The surface that this nanobody covered on its target, a bacterial acylphosphatase, was made of a helix, the loop following it and a neighbouring strand.

Target sequence: MEKKGAIIKIYGKVQGVGFRYYTQQKAHELSIDGFVQNRPDGSVYVEAEGSEENLDAFILWCHDGPGWARVTNITVQRTPAFGYDEFTIK

Starting nanobody: EVQLVESGGGTVQPGGSLRLSCEVSGTGFIILRMGWDRQAPGKQRELVATIASNGIIKYADSVKGRFAISRDKDKNTVYLEMNNLKPEDTAVYYCDVFVADRETFDGSTSWGQGTQVTVSS

This is the structural model for those sequences.
Amino acid sequence: MEKKGAIIKIYGKVQGVGFRYYTQQKAHELSIDGFVQNRPDGSVYVEAEGSEENLDAFILWCHDGPGWARVTNITVQRTPAFGYDEFTIK
Amino acid sequence: EVQLVESGGGTVQPGGSLRLSCEVSGTGFIILRMGWDRQAPGKQRELVATIASNGIIKYADSVKGRFAISRDKDKNTVYLEMNNLKPEDTAVYYCDVFVADRETFDGSTSWGQGTQVTVSS
Repeated sequence: MEKKGAIIKIYGKVQGVGFRYYTQQKAHELSIDGFVQNRPDGSVYVEAEGSEENLDAFILWCHDGPGWARVTNITVQRTPAFGYDEFTIK
Repeated sequence: EVQLVESGGGTVQPGGSLRLSCEVSGTGFIILRMGWDRQAPGKQRELVATIASNGIIKYADSVKGRFAISRDKDKNTVYLEMNNLKPEDTAVYYCDVFVADRETFDGSTSWGQGTQVTVSS
């Protein structure tokens, strides 16, 4: 299946709540490769790629995040596949 | 575009009850969470309660057991039943909704104009 990519920027109460850990777990569940990292402005930044269907499911999961998170704003930029072979925490 | 209409605020005595409601209207989005924040004079806005589209409900510790949030999916309306009200519950209460754009999946929060709740003897 053809891979698609996305850049996802997640804002709110999203650092210090296990977001990166659970994002990696969800990515593994959906066969998503890429990475997640915290940004100095308090946001979470994600580059993700996978099948279109699984990528969409992954993006929608990011709207909720883990149970302690409160996501208030998300931006999504669709991209071609990046070429990742695993999903890492940076 | 998201539009919010709040109602149900007012003045009650301690121990009293109020029911807030908020109707969400518009097209082009998926409602993922609905809820209520409040802001008392001189304090920061704080979360009161949220209800997610998957049914998960969260409450602030200060209102657990006294407040109940619920949702009418057919009307896109969220309610907050407030029981055993205390003077410290006095605040402006804001309906909030978190939505995803159906085409882009961009997510954003919208707040209502706020409704005053006053608990005084």

Numbering is sequential along each chain and follows no antibody scheme. Every structure and every effect on binding described here came from computation, and none was measured.

On the target, the helix supplied D56, I59, L60, H63 and D64, the loop ran from G65 to A69, and the strand carried R70 through R78. The nanobody's CDR3 lay along the strand and reached the helix, CDR1 met the helix, and CDR2 faced the loop.

## Variant 1: F98->L and D106->N

Together, the CDR3 mutations F98->L and D106->N outperformed the starting design in silico. Leucine rested against the target's H63, V71 and T72, as phenylalanine had, and asparagine kept the hydrogen bond to its V76 backbone. Elsewhere, the nanobody's S53 gained a hydrogen bond to target D64 and its A100 met H63, while its R33 lost bonds to both and sat near the like-charged target R70. Neither mutation could be credited alone, and both went into the current lead.

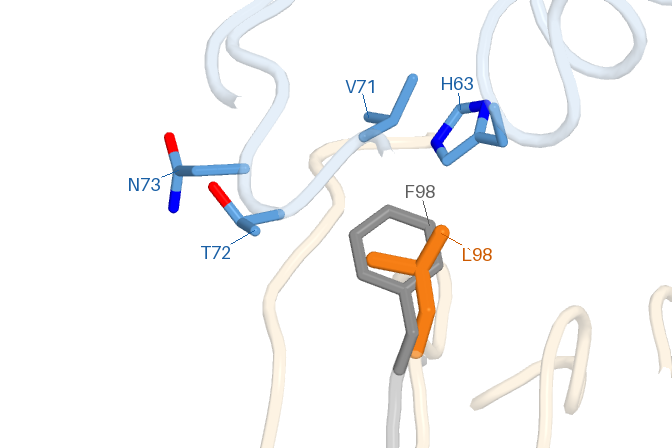
F98->L is shown with target H63, V71, T72 and N73, with the old side chain gray, the new one orange and target residues blue. In every panel, a dashed line is a polar contact in that particular model; the text goes by what most predictions agree on, which may be fewer bonds.

## Variant 2: F105->E

With F105->E in CDR3, predicted affinity fell sharply. Phenylalanine had covered D56, I59 and L60 on the target helix, whereas the glutamate variant could not be placed reliably. A negative charge probably suited neither the two hydrophobic residues nor the acidic D56.

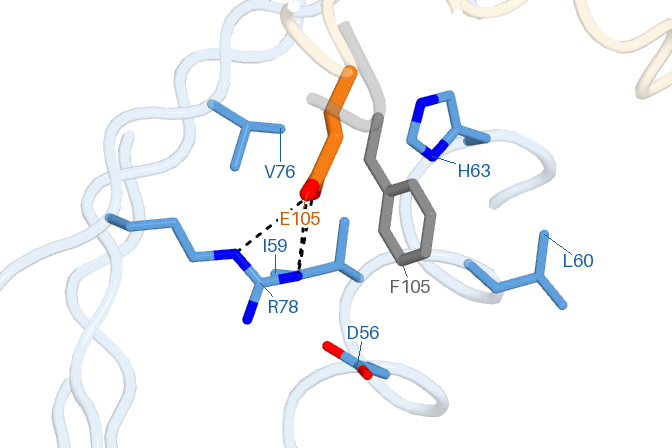
F105->E is shown with target D56, I59, L60, H63, V76 and R78.

## Variant 3: A52->K

The CDR2 mutation A52->K was predicted to be advantageous. Alanine had only grazed target D64. Lysine lay against that residue and hydrogen-bonded to the target backbone at D64, P66 and A69. Its long side chain apparently delivered a positive amino group to the carbonyls where the helix ends. The nanobody's K58 traded its backbone bonds in this loop for contact with target W68, and its I56 settled against G67. This variant became the current lead.

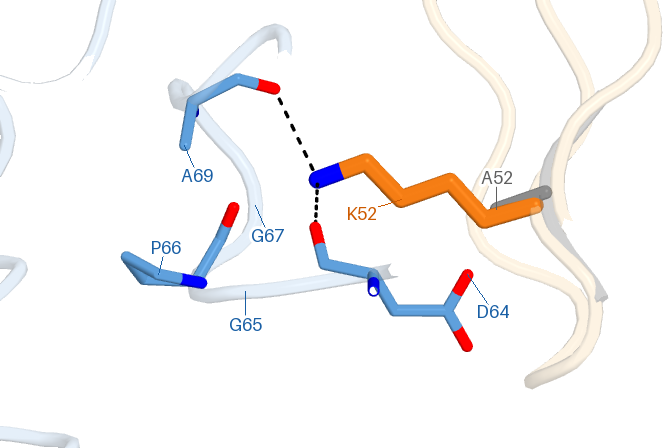
A52->K is shown with target D64, G65, P66, G67 and A69.

## Variant 4: R33->F

R33->F, in CDR1, scored below the current lead. Arginine had hydrogen-bonded to the target's V71 backbone, despite the nearby positive charge of target R70. Phenylalanine merely brushed D64, R70 and V71, suggesting that the bond was worth more than relief from the repulsion.

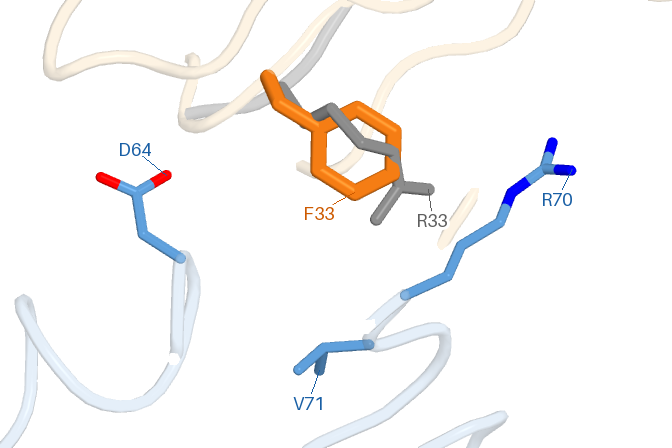
R33->F is shown with target D64, R70 and V71.

## Variant 5: L32->N and A100->N

Computed binding went down steeply with L32->N in CDR1 and A100->N in CDR3. Both positions still touched target H63, though the nanobody's I30 lost contact with target L60. Polar amides may have made a poorer cover for this part of the helix than nonpolar side chains, but their separate effects were unknown.

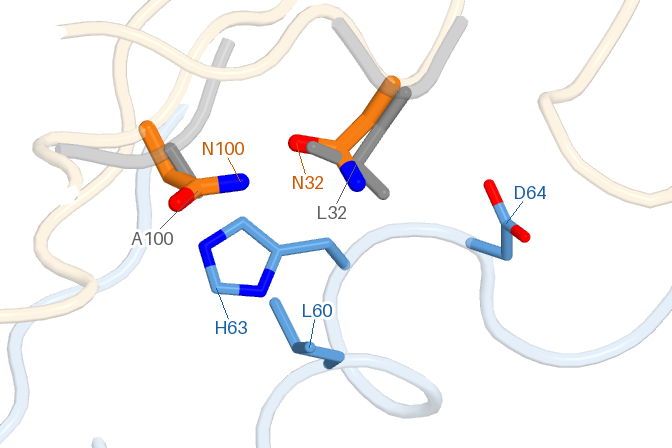
L32->N and A100->N are shown with target L60, H63 and D64.

## Variant 6: K58->N and F105->V

Pairing K58->N in CDR2 with F105->V in CDR3 lowered predicted affinity. Asparagine stayed against target W68 and added a hydrogen bond to the G67 backbone. Valine kept the backbone bond to target H63 and the contact with I59, but no longer reached D56 or L60, and the nanobody's I30 also left L60. Thinner coverage of the helix was a plausible cause, though it was not isolated.

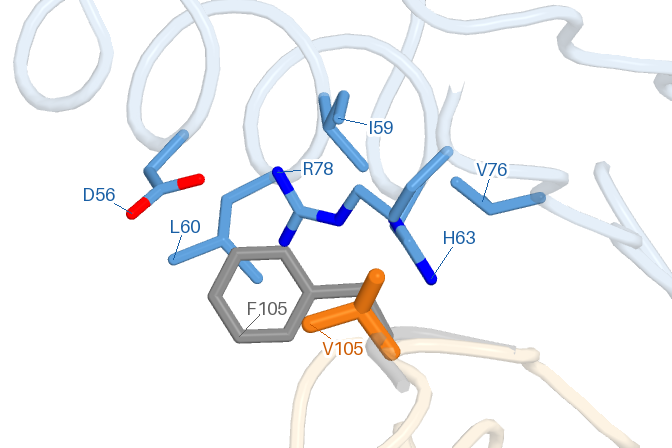
F105->V is shown with target D56, I59, L60, H63, V76 and R78.

## Variant 7: G107->V and T109->N

The CDR3 pair G107->V and T109->N underperformed in silico. Valine preserved glycine's backbone bonds to target N73 and I74 and added packing against I74. Asparagine kept the backbone pairing with target T72 but lost threonine's side-chain bond there. The nanobody's K52 also exchanged three backbone bonds for a salt bridge with target D64, so a disturbance along the strand may have spread to CDR2.

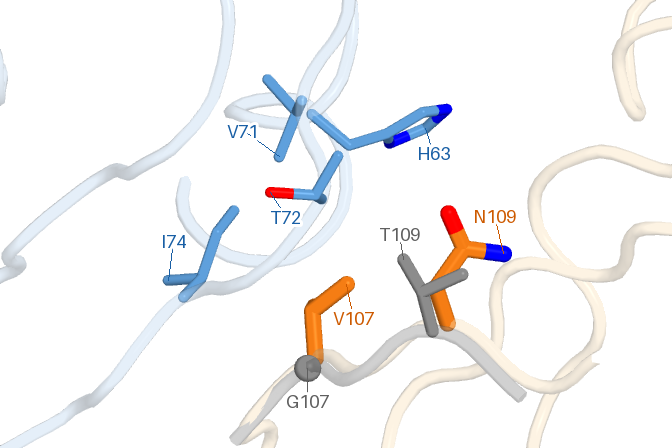
G107->V and T109->N are shown with target H63, V71, T72 and I74.

## Variant 8: S53->R and F105->L

S53->R in CDR2, combined with F105->L in CDR3, was predicted to be damaging. Serine had hydrogen-bonded to target D64, while arginine found no lasting partner despite its complementary charge. Leucine reached the same helix residues as phenylalanine, but the nanobody's I30, K52 and I56 each lost a packing contact. Either mutation could have been responsible.

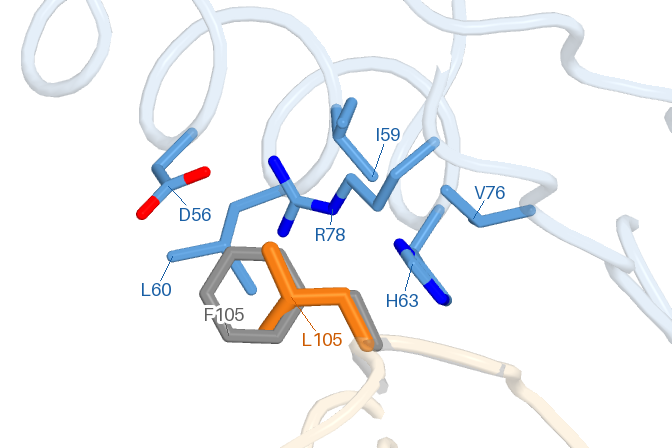
F105->L is shown with target D56, I59, L60, H63, V76 and R78.

## Variant 9: G107->Y

G107->Y, in CDR3, scored far below the current lead. Glycine had bonded through its backbone to target N73 and I74, and with tyrosine no dependable model of the complex emerged. So close an approach to the strand probably left little room for a ring.

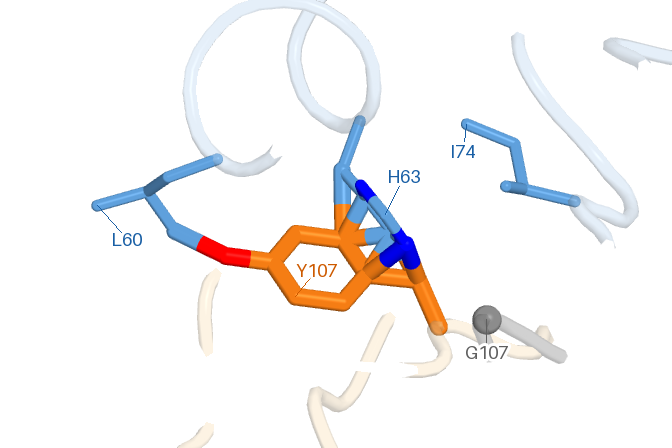
G107->Y is shown with target L60, H63 and I74.

## Variant 10: K58->G

In CDR2, K58->G was predicted to be tolerated, leaving the outcome about the same. Lysine had leaned on target W68 and glycine made no persistent contact, so that interaction seemed to contribute little. The current lead kept its lysine.

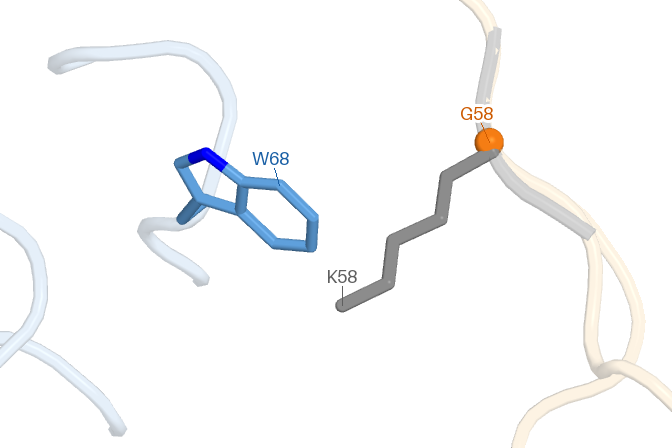
K58->G is shown with target W68.

## Variant 11: I56->L and L98->Y

Predicted affinity dropped when I56->L in CDR2 accompanied L98->Y in CDR3. Leucine lost isoleucine's contact with target G67, while tyrosine still met target H63, V71 and T72. The nanobody's K52 lost its packing against target D64 and its bond to P66, and I30 slipped off target L60. A looser hold on the loop may have mattered, but the two mutations were not separated.

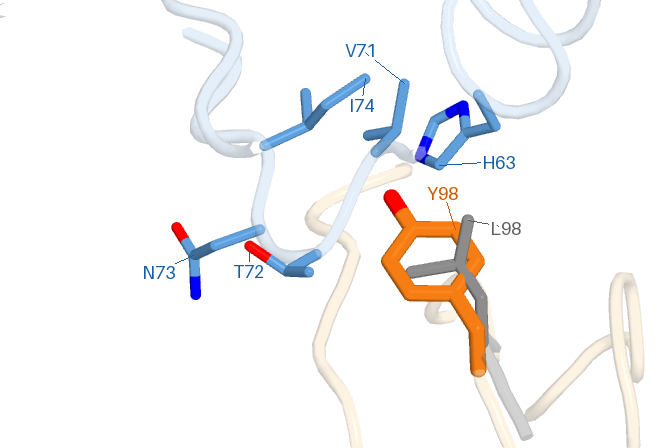
L98->Y is shown with target H63, V71, T72, N73 and I74.

## Variant 12: L32->F

Computed binding went up with L32->F in CDR1. Leucine had contacted only H63 on the target, whereas phenylalanine spanned H63 and L60, and the nanobody's I30 gave up its packing against L60. The broad ring probably covered these neighbouring helix residues more completely. The mutation joined the current lead.

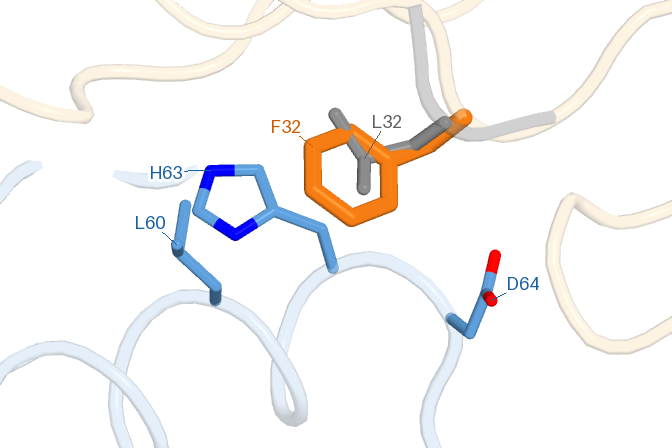
L32->F is shown with target L60, H63 and D64.

## Variant 13: T104->D

The CDR3 mutation T104->D left predicted affinity essentially unchanged. Threonine and aspartate both only skimmed target V76, so the added charge presumably had little to interact with. It was not carried forward.

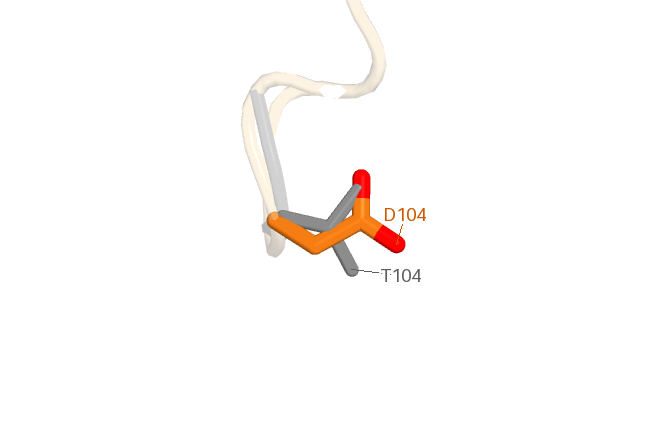
T104->D is shown, with no target residue near enough to be drawn.

## Variant 14: G107->D

G107->D, in CDR3, underperformed by a wide margin in silico. Aspartate kept the backbone pairing with target I74, lost the backbone bond to N73, and added hydrogen bonds to H63 and I74 along with packing. Meanwhile, the nanobody's K52 and S53 lost some of their contacts with target D64 and G67. More local contacts were evidently no guarantee: fitting a charged side chain into this tight space may have cost more than they returned.

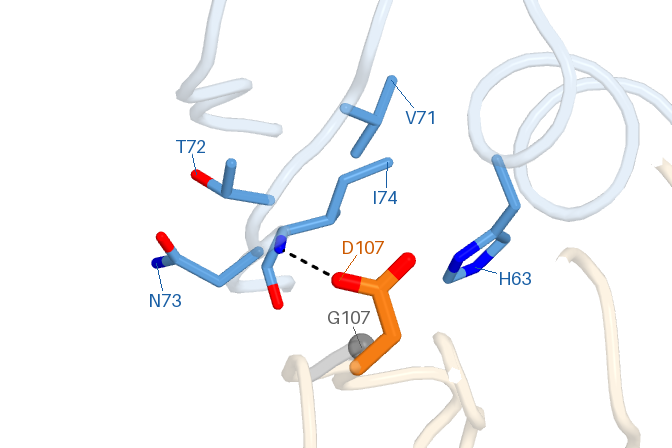
G107->D is shown with target H63, V71, T72, N73 and I74.

## Variant 15: A100->V and F105->P

Together in CDR3, A100->V and F105->P were predicted to be severely damaging. Alanine had touched target H63, and phenylalanine had covered the helix while bonding to H63 through its backbone. The variant yielded no trustworthy binding geometry. Proline lacks both an aromatic ring and a backbone NH and may have distorted CDR3, although valine could also have contributed.

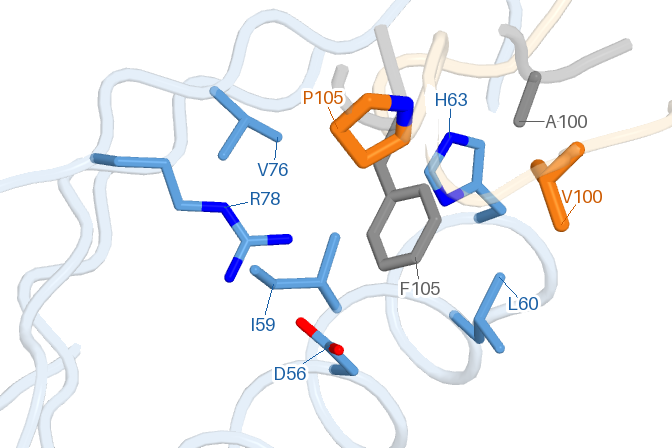
F105->P and A100->V are shown with target D56, I59, L60, H63, V76 and R78.

## Variant 16: I30->L and G107->N

Predicted affinity plunged with I30->L in CDR1 and G107->N in CDR3. Isoleucine had been only marginally in touch with target L60, while glycine had been bonded to the target strand. The new complex was too uncertain for its contacts to be read. The earlier replacements of glycine made position 107 the likelier cause.

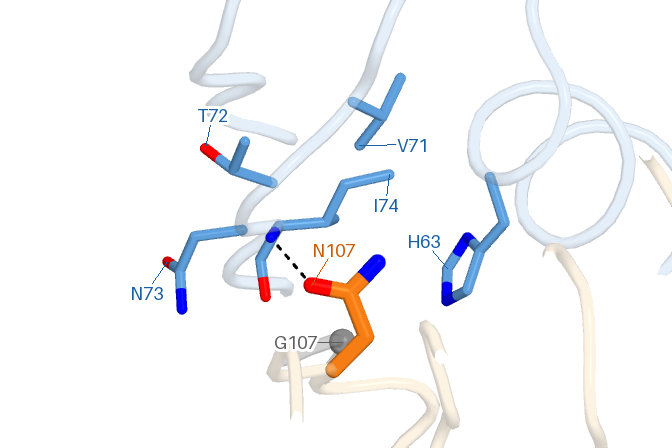
G107->N is shown with target H63, V71, T72, N73 and I74.

## Variant 17: F32->I and K58->N

F32->I in CDR1, together with K58->N in CDR2, scored below the current lead. Isoleucine touched target H63 and D64 but not L60. Asparagine just grazed target G67, replacing a lysine that by then had no stable contact. The nanobody's R33 and K52 also lost contacts. Since position 58 had tolerated glycine, loss of the ring was the more plausible explanation.

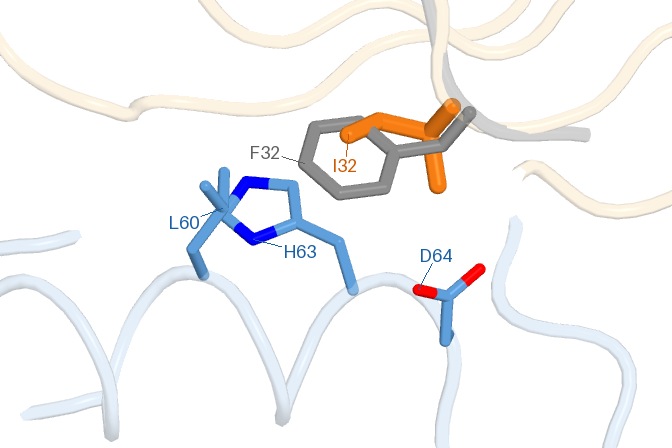
F32->I is shown with target L60, H63 and D64.

## The resulting design

The best design overall was variant 12, carrying L32->F, A52->K, F98->L and D106->N. It scored far above the starting nanobody, and its interface was modelled with confidence.

Final nanobody: EVQLVESGGGTVQPGGSLRLSCEVSGTGFIIFRMGWDRQAPGKQRELVATIKSNGIIKYADSVKGRFAISRDKDKNTVYLEMNNLKPEDTAVYYCDVLVADRETFNGSTSWGQGTQVTVSS

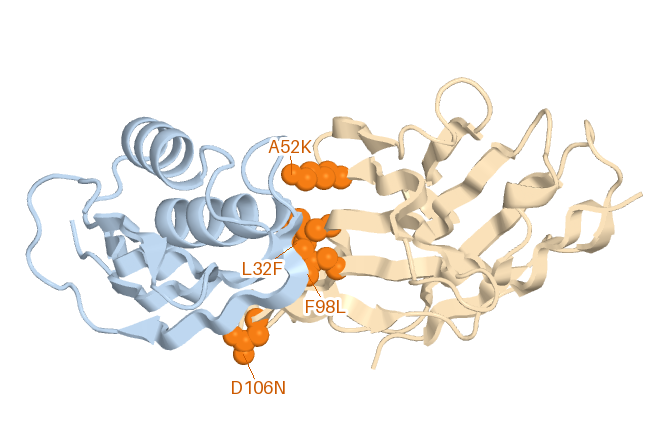
The whole final complex is shown with the target pale blue, the nanobody pale orange and the side chains that differ from the start as orange spheres.

On the target helix, the predictions favored broad hydrophobic cover: the nanobody's F105 over I59 and L60, and its F32 across L60 and H63. The nonpolar L98 and A100 also met target H63, though their individual value was not isolated. Where the helix turned into the loop, the predictions favored lysine at binder position 52, bonding to the target backbone, with S53 and N54 beside target D64.

Along the target strand, the favored arrangement relied on backbone hydrogen bonds, made by the nanobody's R33 to V71, T109 to T72, G107 to N73 and I74, and N106 to V76. The nanobody's D96 added a salt bridge to target R70, but was never varied.

Binder positions 58 and 104 each accepted a change with little predicted effect. The changes to avoid, as the predictions had it, were a side chain at 107, an acid at 105 and an aromatic in place of R33. Variants with smaller residues at 32 or 105 also fared worse, though always alongside a second mutation.